The binder covers a lysine-rich surface of glycerol-3-phosphate cytidylyltransferase, where the N-terminus lies among strands, helices and loops bearing acidic residues. The binder is an antibody Fv, made of a VH and a VL chain.

Target sequence: MKKVMIFGTFDIFHPGHQSFLEQAKKCGDYLIVVVARDETVVKVKKQGTINNERKRLETIKKNELSDKVVMGSLGDKYEVLKKHKPDVICLGYDQKFFVDKLKDKLEEFKLNNTKIIKLKSYRPEIYKSSKLK

Starting design: VH: EVQLVQSGAEVKKPGASVKVSCKASGYSNTYKATHWVRQAPGQGLEWIGYIIAFDGRTTYRRKFQGRVTMTADTSTSTVYMELSSLRSEDTAVYYCARNALNVHGFAYWGQGTLVTVSS VL: DVQVTQSPSSLSASVGDRVTITCRSSQSLSGGSSPGSLSWYLHKPGKAPQLLIYEDTTRASGVPDRFSGSGSGTDFTLTISSLQPEDFATYYCQQLYKKPLTFGQGTKVEIK

Co-folded model of the target and the binder:
């Protein structure tokens, strides 16, 4: 089974998130969704979320577009890669800062065969969590 | 909780085709793979392939390539497996199966469909 | 293709016995980290297979704690710590690491 991993906050679920998950599912056979921890979102995005991490996780579970839904790691946010060893990582259009360290972490974890694919955004002028607040 | 309900037993002659249905009831969607597995009499379990109903994507074990076709009807939450050019060795119980959320293994199975191929 | 080979092919045991079944894959299934790609099933004639263990060692929901899975990489074990009357069945391992997904040949556990 080809394991695909994606990352996101998924604060207010919308059609842009659905498109993201659907595109990611097409990249493999087993989709793992990593929901960012509340602490990670504040640290990285310098702002909080409307829904806490538990609610965000439950929303993605109920969506059923994914085969596995997990919380991100505290501390080193890349530790989830070591744990789940995806074959493919799909990135959203706006996840550029994550990409810079991602390749180094893949090499560090000896995941040199993991493919990184950048996915297309769906109507980003309308559907982002920051635009829905 | 998903229940997978399969079509009834079938008796076929060599050279015919059989089409087995698998309907998901309860909480189900089109994005998860539905796998097909068979067991011939006195034999072990054998994976045939899967379909993802959402995009119609299929994967077949090479041994069945060219004889098996999987299709989906998303409006009825039903997938189908058709096996053509039947031989006596295709006599088996055919199962559909799916993963549960957060489970990398077949947590849900249909009740099985006996297909008998005899002259 | 990734093949998995079970041992033994059959065994006879009594209620209360400890039973151990092994599964060996032709190549490493996970590179050594969770989640793994090996599952174990119980199968009785006329019934659907029942998932016992997934991801090498994780017990499926509703499965009694007498069932345990161990191992990683290429060598895996299903242990039944105290065999019960309902445990007389055929057991299968399955690798979900690479397509085609493959099952072991089965291990029939029979009453002595």

Every structure and outcome here reflects how a computational model sees the interface, and none comes from a laboratory measurement. Binder residues carry VH or VL, while target residues have no prefix. Numbering runs sequentially along each chain rather than following an antibody scheme. Each step mutates the template, the best design so far, and is compared with it.

## Step 1: VL Y97R

VL Y97, in CDR-L3, makes a backbone-to-backbone hydrogen bond with the target's M1. With arginine in its place, predicted affinity falls. The hydrogen bond survives, so the contacts do not explain the loss, though extra positive charge may be unwelcome near the N-terminus. The starting design remains the template.

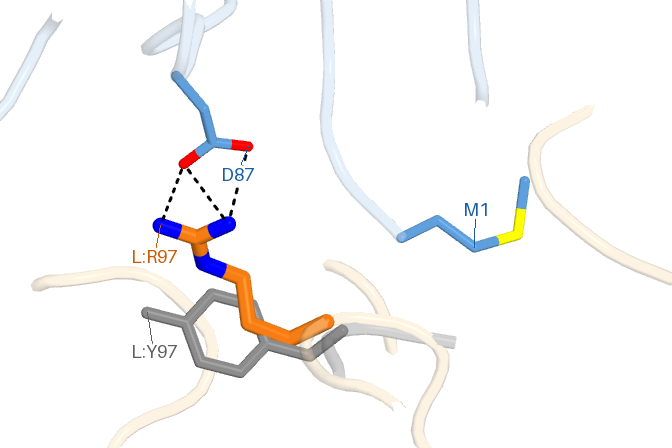
VL Y97R is shown near M1 and D87, with the old side chain in gray, the new one in orange and target residues in blue. These views use one predicted model apiece and draw its polar contacts as dashes; the description keeps to bonds found in a majority of the models.

## Step 2: VL P35S/S37D

In CDR-L1, VL P35 rests against H84, while VL S37 has no lasting contact with the target. The double mutant is predicted to be a tighter binder and becomes the template.

The VL S35 backbone now hydrogen-bonds to K3, and VL D37 forms a salt bridge with the same lysine. Elsewhere, VH I52 settles against D29. Giving K3 polar partners, including an opposite charge, probably helps, although the mutations' shares cannot be separated.

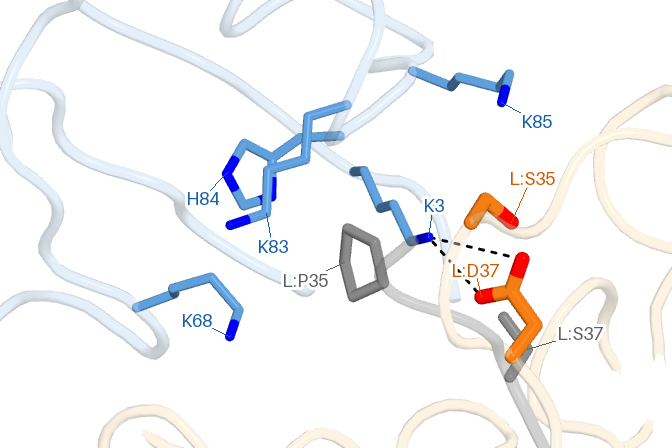
VL P35S/S37D is shown with K3, K68, K83, H84 and K85.

## Step 3: VL S34A

VL S34, also in CDR-L1, only grazes K83 and K85. The alanine variant is expected to bind about as well as the template, which is kept. Alanine lies against K83 and its backbone hydrogen-bonds to H84, but these contacts apparently add little.

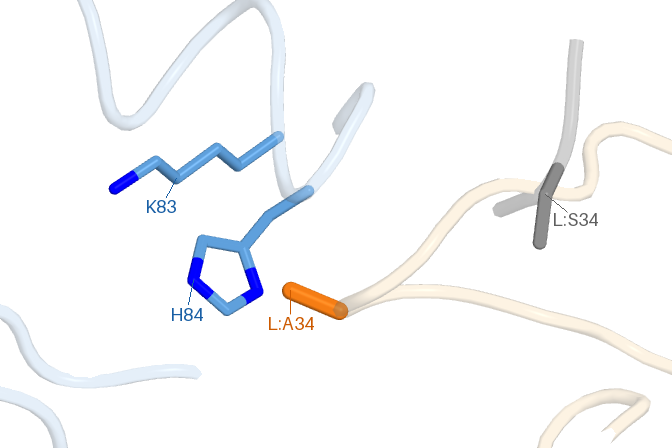
VL S34A appears beside K83 and H84, with the old binder laid onto the new pose.

## Step 4: VH F54H/H104F

VH F54 in CDR-H2 lies against E22 and K26 on a target helix, and VH H104 in CDR-H3 touches M1 and Y30. When both are mutated, predicted affinity holds steady, and the template stays.

VH H54 has no stable contact, and VH I52 leaves D29, whereas VH F104 reaches K3 as well as M1 and Y30. A loss at one site may offset a gain at the other, so neither mutation is necessarily neutral alone.

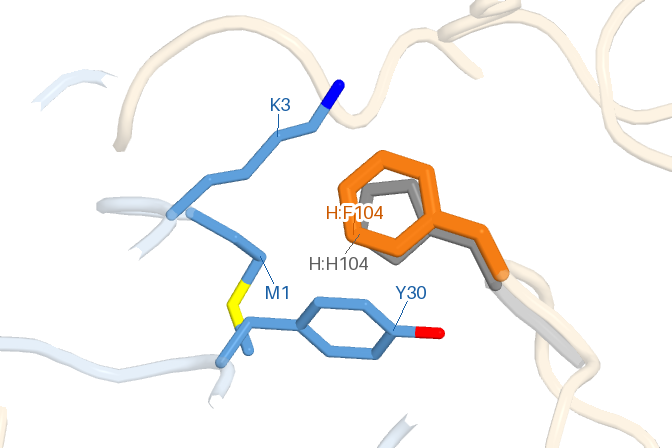
VH H104F is shown with M1, K3 and Y30.

## Step 5: VH Y50R

VH Y50, in CDR-H2, presses against M1 and D29 and hydrogen-bonds to the latter. The arginine variant is modelled as a far looser binder and is set aside.

Its placement on the target is too uncertain for new contacts to be read. Arginine might seem a natural partner for aspartate, but it probably cannot reproduce the fit of a rigid ring with a well-placed hydroxyl.

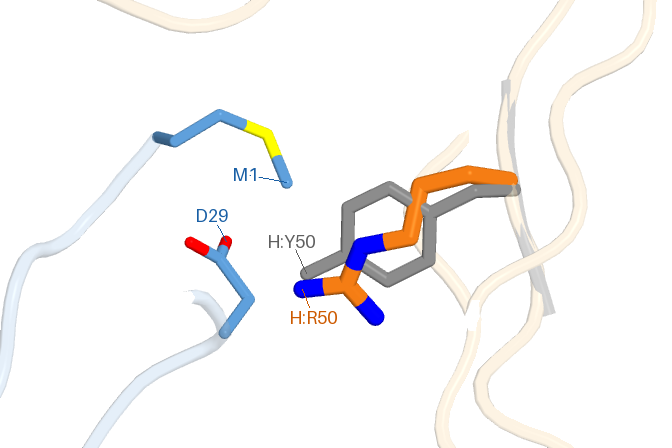
VH Y50R appears near M1 and D29, with the variant laid onto the earlier design's pose.

## Step 6: VL D37L/Y97R

VL D37 holds the salt bridge to K3, and VL Y97 bonds to the M1 backbone. This variant is predicted to bind far less avidly than the template, which is retained.

VL R97 keeps the backbone bond, but VL L37 finds no steady partner. Since VL Y97R alone costs less in step 1, the missing salt bridge plausibly adds to the damage, though the templates differ.

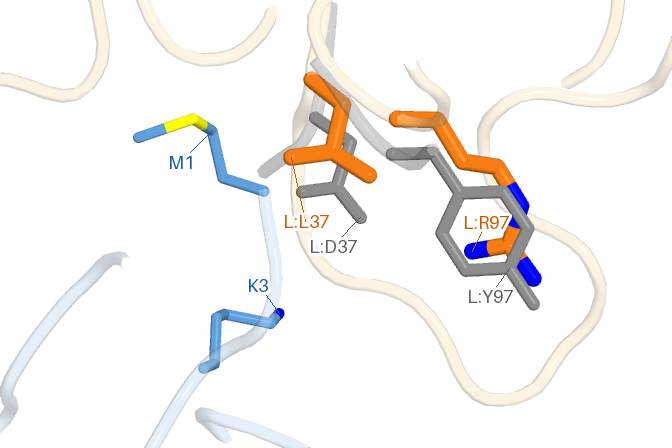
VL D37L/Y97R is shown with M1 and K3.

## Step 7: VH A33L/H104P

VH A33, in CDR-H1, makes no consistent contact, while VH H104 touches M1 and Y30. With this pair of mutations, predicted affinity rises, and both are carried forward.

VH L33 reaches D29, and VH P104 keeps Y30 but gives up M1. VH F54 gains L65 and VH L101 gains D67, while VH H35 leaves M1 and the backbones of VH Y31 and VH N102 lose hydrogen bonds to K25 and K68, respectively. Leucine may fill empty space and proline may stiffen CDR-H3; either could account for the gain.

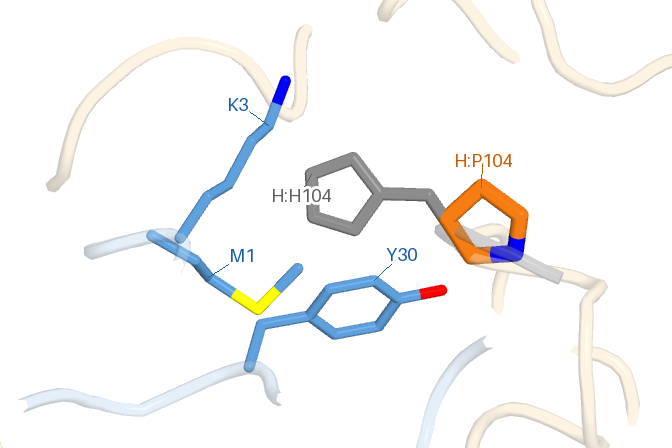
VH H104P is shown with M1, K3 and Y30.

## Step 8: VH N29A

In the current template, VH N29 of CDR-H1 merely brushes E64. The alanine variant is computed to be about as tight a binder and is not adopted. Alanine brushes E64 too, suggesting that the amide contributes little here.

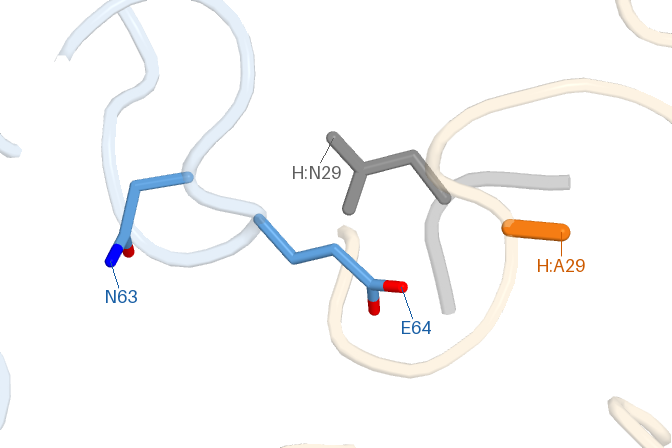
VH N29A is shown beside N63 and E64.

## Step 9: VH N102W

VH N102, in CDR-H3, pairs its backbone with that of D67, leans on K68 and hydrogen-bonds to the V69 backbone. The tryptophan variant is expected to bind far less avidly, so the template stands.

Tryptophan keeps the D67 bond and touches K61, K68 and V69, but the hydrogen bond to V69 is gone. Contacts also shift across CDR-H1 and CDR-H2. A small amide seems to suit this strand's exposed backbone, whereas a bulky ring may push neighboring loops out of place.

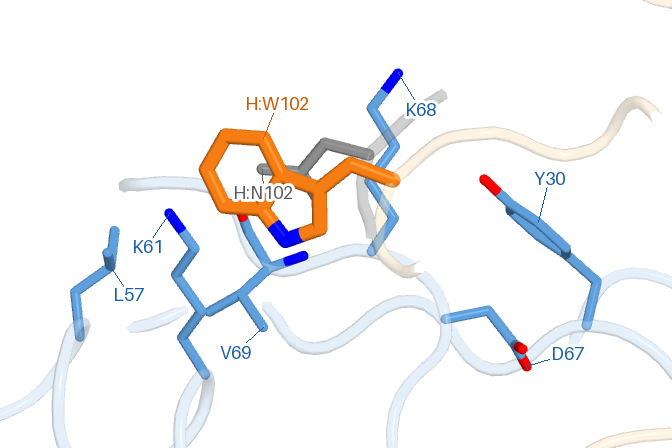
VH N102W is shown among Y30, L57, K61, D67, K68 and V69.

## Step 10: VH L33I/VL G31I

VH L33 sits against D29, and VL G31 in CDR-L1 has no regular partner. With isoleucine at both positions, predicted affinity is essentially unchanged, and the template is kept.

VH I33 loses D29 and only skims M1, VH Y31 leaves L65, and VL I31 meets K85. The new VL contact may make up for the VH losses, or all may be minor.

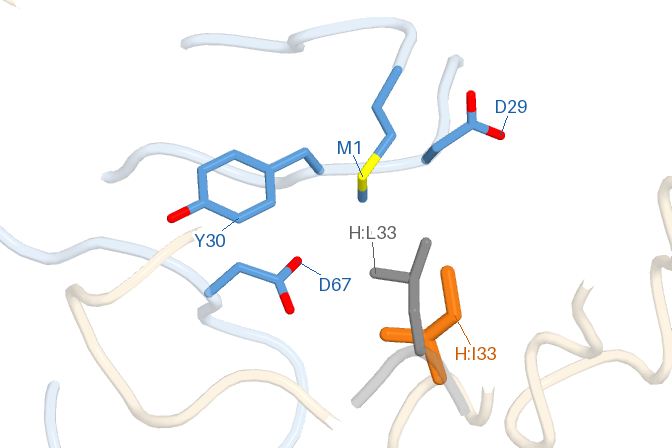
VH L33I is shown with M1, D29, Y30 and D67.

## Step 11: VH L33Y

VH L33, resting on D29, is now mutated alone. The tyrosine variant is predicted to be a tighter binder and takes over as the template.

Its ring lies against K25 and D29, and its hydroxyl hydrogen-bonds to the G28 backbone. VH Y31 gains hydrogen bonds to Q18 and K25, and VL K99 closes onto D29. In exchange, VH K32, VH I52 and VH F54 let go of S66, D29 and L65, respectively. A long aromatic side chain with a polar tip probably suits this loop because it can both cover it and bond to its backbone.

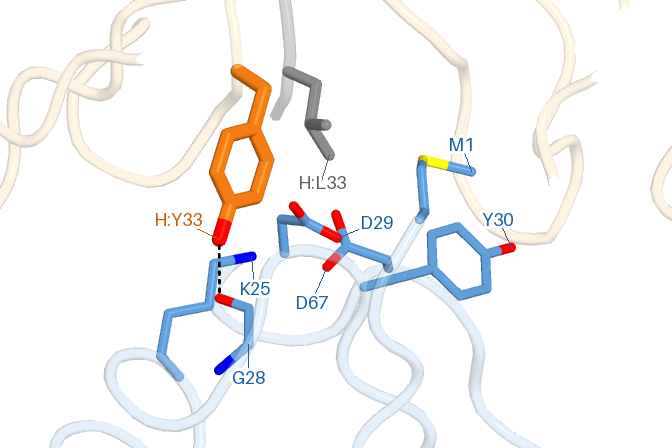
VH L33Y is shown with M1, K25, G28, D29, Y30 and D67.

## Step 12: VH Y33H

VH Y33 spans K25 and D29 and bonds to G28. The histidine variant is predicted to bind less avidly, so tyrosine stays.

Histidine touches D29 and hydrogen-bonds to its backbone, but misses K25 and G28. VH Y31 loses its bonds to Q18 and K25, and VH Y50 its packing against D29. The smaller ring appears too short to do tyrosine's job.

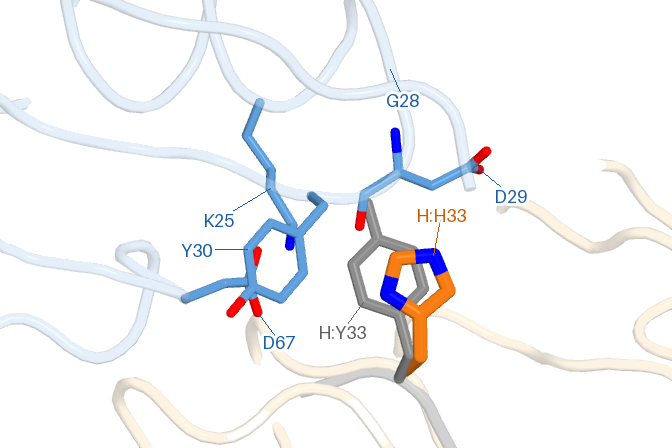
VH Y33H is shown with K25, G28, D29, Y30 and D67.

## Step 13: VH P104K/VL D37L

VH P104 rests on Y30, and VL D37 pairs with K3. When both are replaced, predicted affinity falls sharply, and neither mutation is kept.

VH K104 touches M1 and Y30 but brings its positive charge close to K3, which VL L37 does not engage. VL K99 and VL L101 also lose packing against D29 and M1, respectively. The likely problem is that K3 trades an attractive neighbor for a repulsive one.

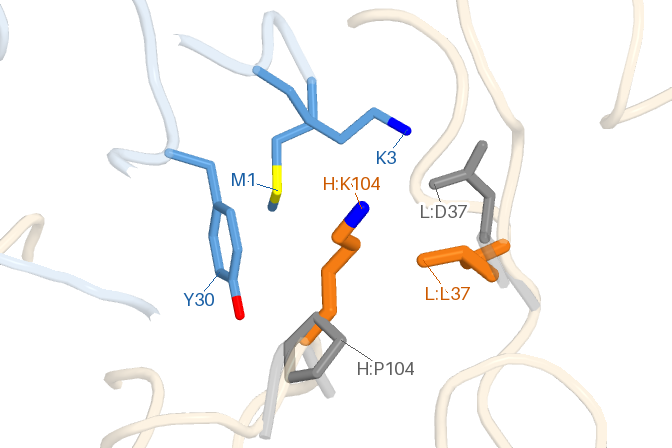
VH P104K/VL D37L is shown with M1, K3 and Y30.

## Step 14: VH Y33K/P104K

VH Y33 engages K25, G28 and D29, while VH P104 contacts Y30. The double lysine variant is modelled as a much looser binder, leaving the template unchanged.

VH K33 touches D29 and bonds to its backbone, without forming a salt bridge. VH K104 again sits near K3, and VH Y31 loses contacts with Q18, K25 and E64. Charge repulsion and the missing tyrosine may both contribute.

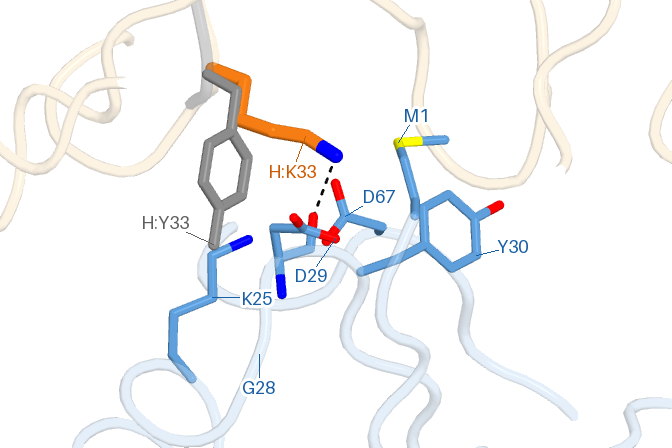
VH Y33K is shown with M1, K25, G28, D29, Y30 and D67.

## Step 15: VL D37Y/L96I

VL D37 forms the salt bridge with K3, and VL L96 in CDR-L3 bonds backbone to backbone with M1. This variant is expected to bind less avidly and is dropped.

VL Y37 touches M1 and hydrogen-bonds to K3, while VL I96 contacts M1 without the backbone bond. VL K99 and VL L101 again lose their packing. A neutral hydroxyl may be a poor substitute for a carboxylate, or the β-branched isoleucine may disturb CDR-L3.

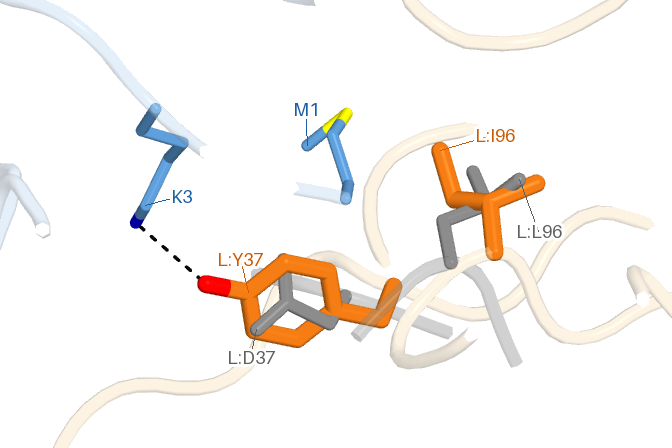
VL D37Y/L96I is shown with M1 and K3.

## Step 16: VH F54L

VH F54 lies across E22, K25 and K26. With leucine there, predicted affinity drops steeply, so phenylalanine is retained.

Leucine makes no sustained contact, and hydrogen bonds disappear from VH Y31 to Q18 and K25 and from VH K32 to E64. A broad nonpolar ring probably suits the hydrocarbon stems of the helix's charged residues. Histidine also loses this contact in step 4, where the accompanying VH H104F or the different template may mask the cost.

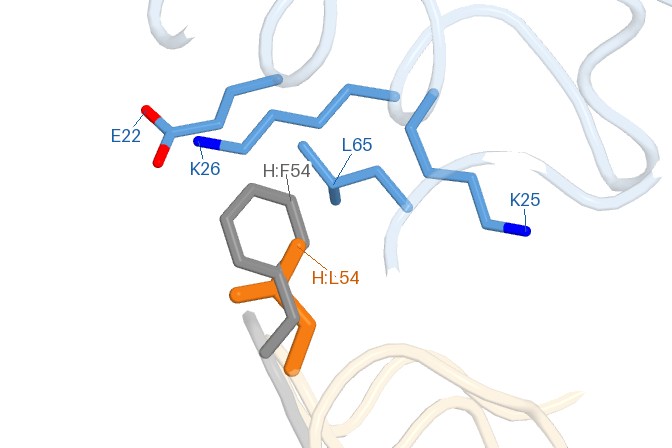
VH F54L is shown with E22, K25, K26 and L65.

## Step 17: VL S33T

VL S33, in CDR-L1, makes only glancing contact with K85. The threonine variant is predicted to be about as tight a binder as the template, which stays. Threonine has no persistent contact, as fits a position on the fringe of the interface.

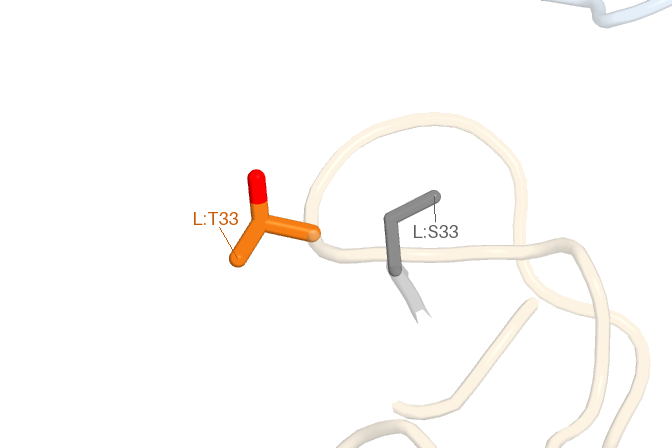
VL S33T appears with the old binder laid onto the new pose and no target residue close enough to draw.

## The best design and what the target favors

The best design of the series is that of step 11, carrying VH A33Y/H104P and VL P35S/S37D relative to the start. It is predicted to bind far more tightly than the starting design, and its interface is modelled with confidence.

Final design: VH: EVQLVQSGAEVKKPGASVKVSCKASGYSNTYKYTHWVRQAPGQGLEWIGYIIAFDGRTTYRRKFQGRVTMTADTSTSTVYMELSSLRSEDTAVYYCARNALNVPGFAYWGQGTLVTVSS VL: DVQVTQSPSSLSASVGDRVTITCRSSQSLSGGSSSGDLSWYLHKPGKAPQLLIYEDTTRASGVPDRFSGSGSGTDFTLTISSLQPEDFATYYCQQLYKKPLTFGQGTKVEIK

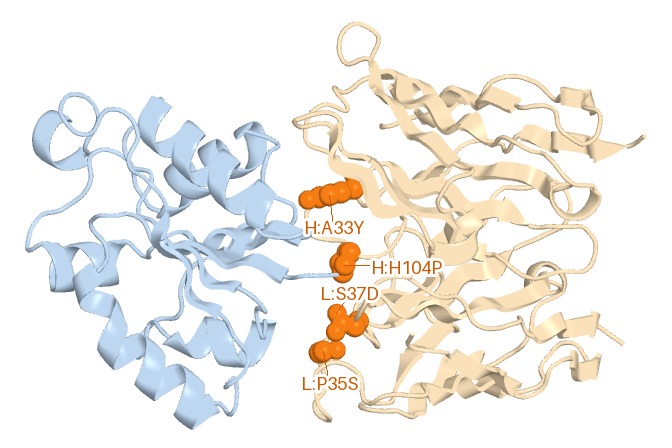
The whole final complex shows the target in pale blue, the binder in pale orange and the side chains that differ from the start as orange spheres.

The predictions favor aromatic side chains over the helix and loop from Q18 to D29. VH Y31, VH Y33 and VH Y50 combine packing with hydrogen bonds, VH F54 supplies a flat nonpolar face, and VH R57 supports them by bonding to the target's backbone. In CDR-H3, they favor a small amide at VH 102 for the V69 backbone and an uncharged residue, such as proline, at VH 104 against Y30.

On VL, the favored design matches charges: VL D37 with K3, VL E55 with K68 and VL K99 with D29, although the last two pairs are not tested by mutation. The backbones of VL L96 and VL Y97 hold M1. Small substitutions at VH 29, VL 33 and VL 34 make little predicted difference.

The predictions argue against new positive charge near M1 and K3, removal of the acid at VL 37, a bulky ring at VH 102, and smaller or more flexible replacements for the rings at VH 33, VH 50 and VH 54.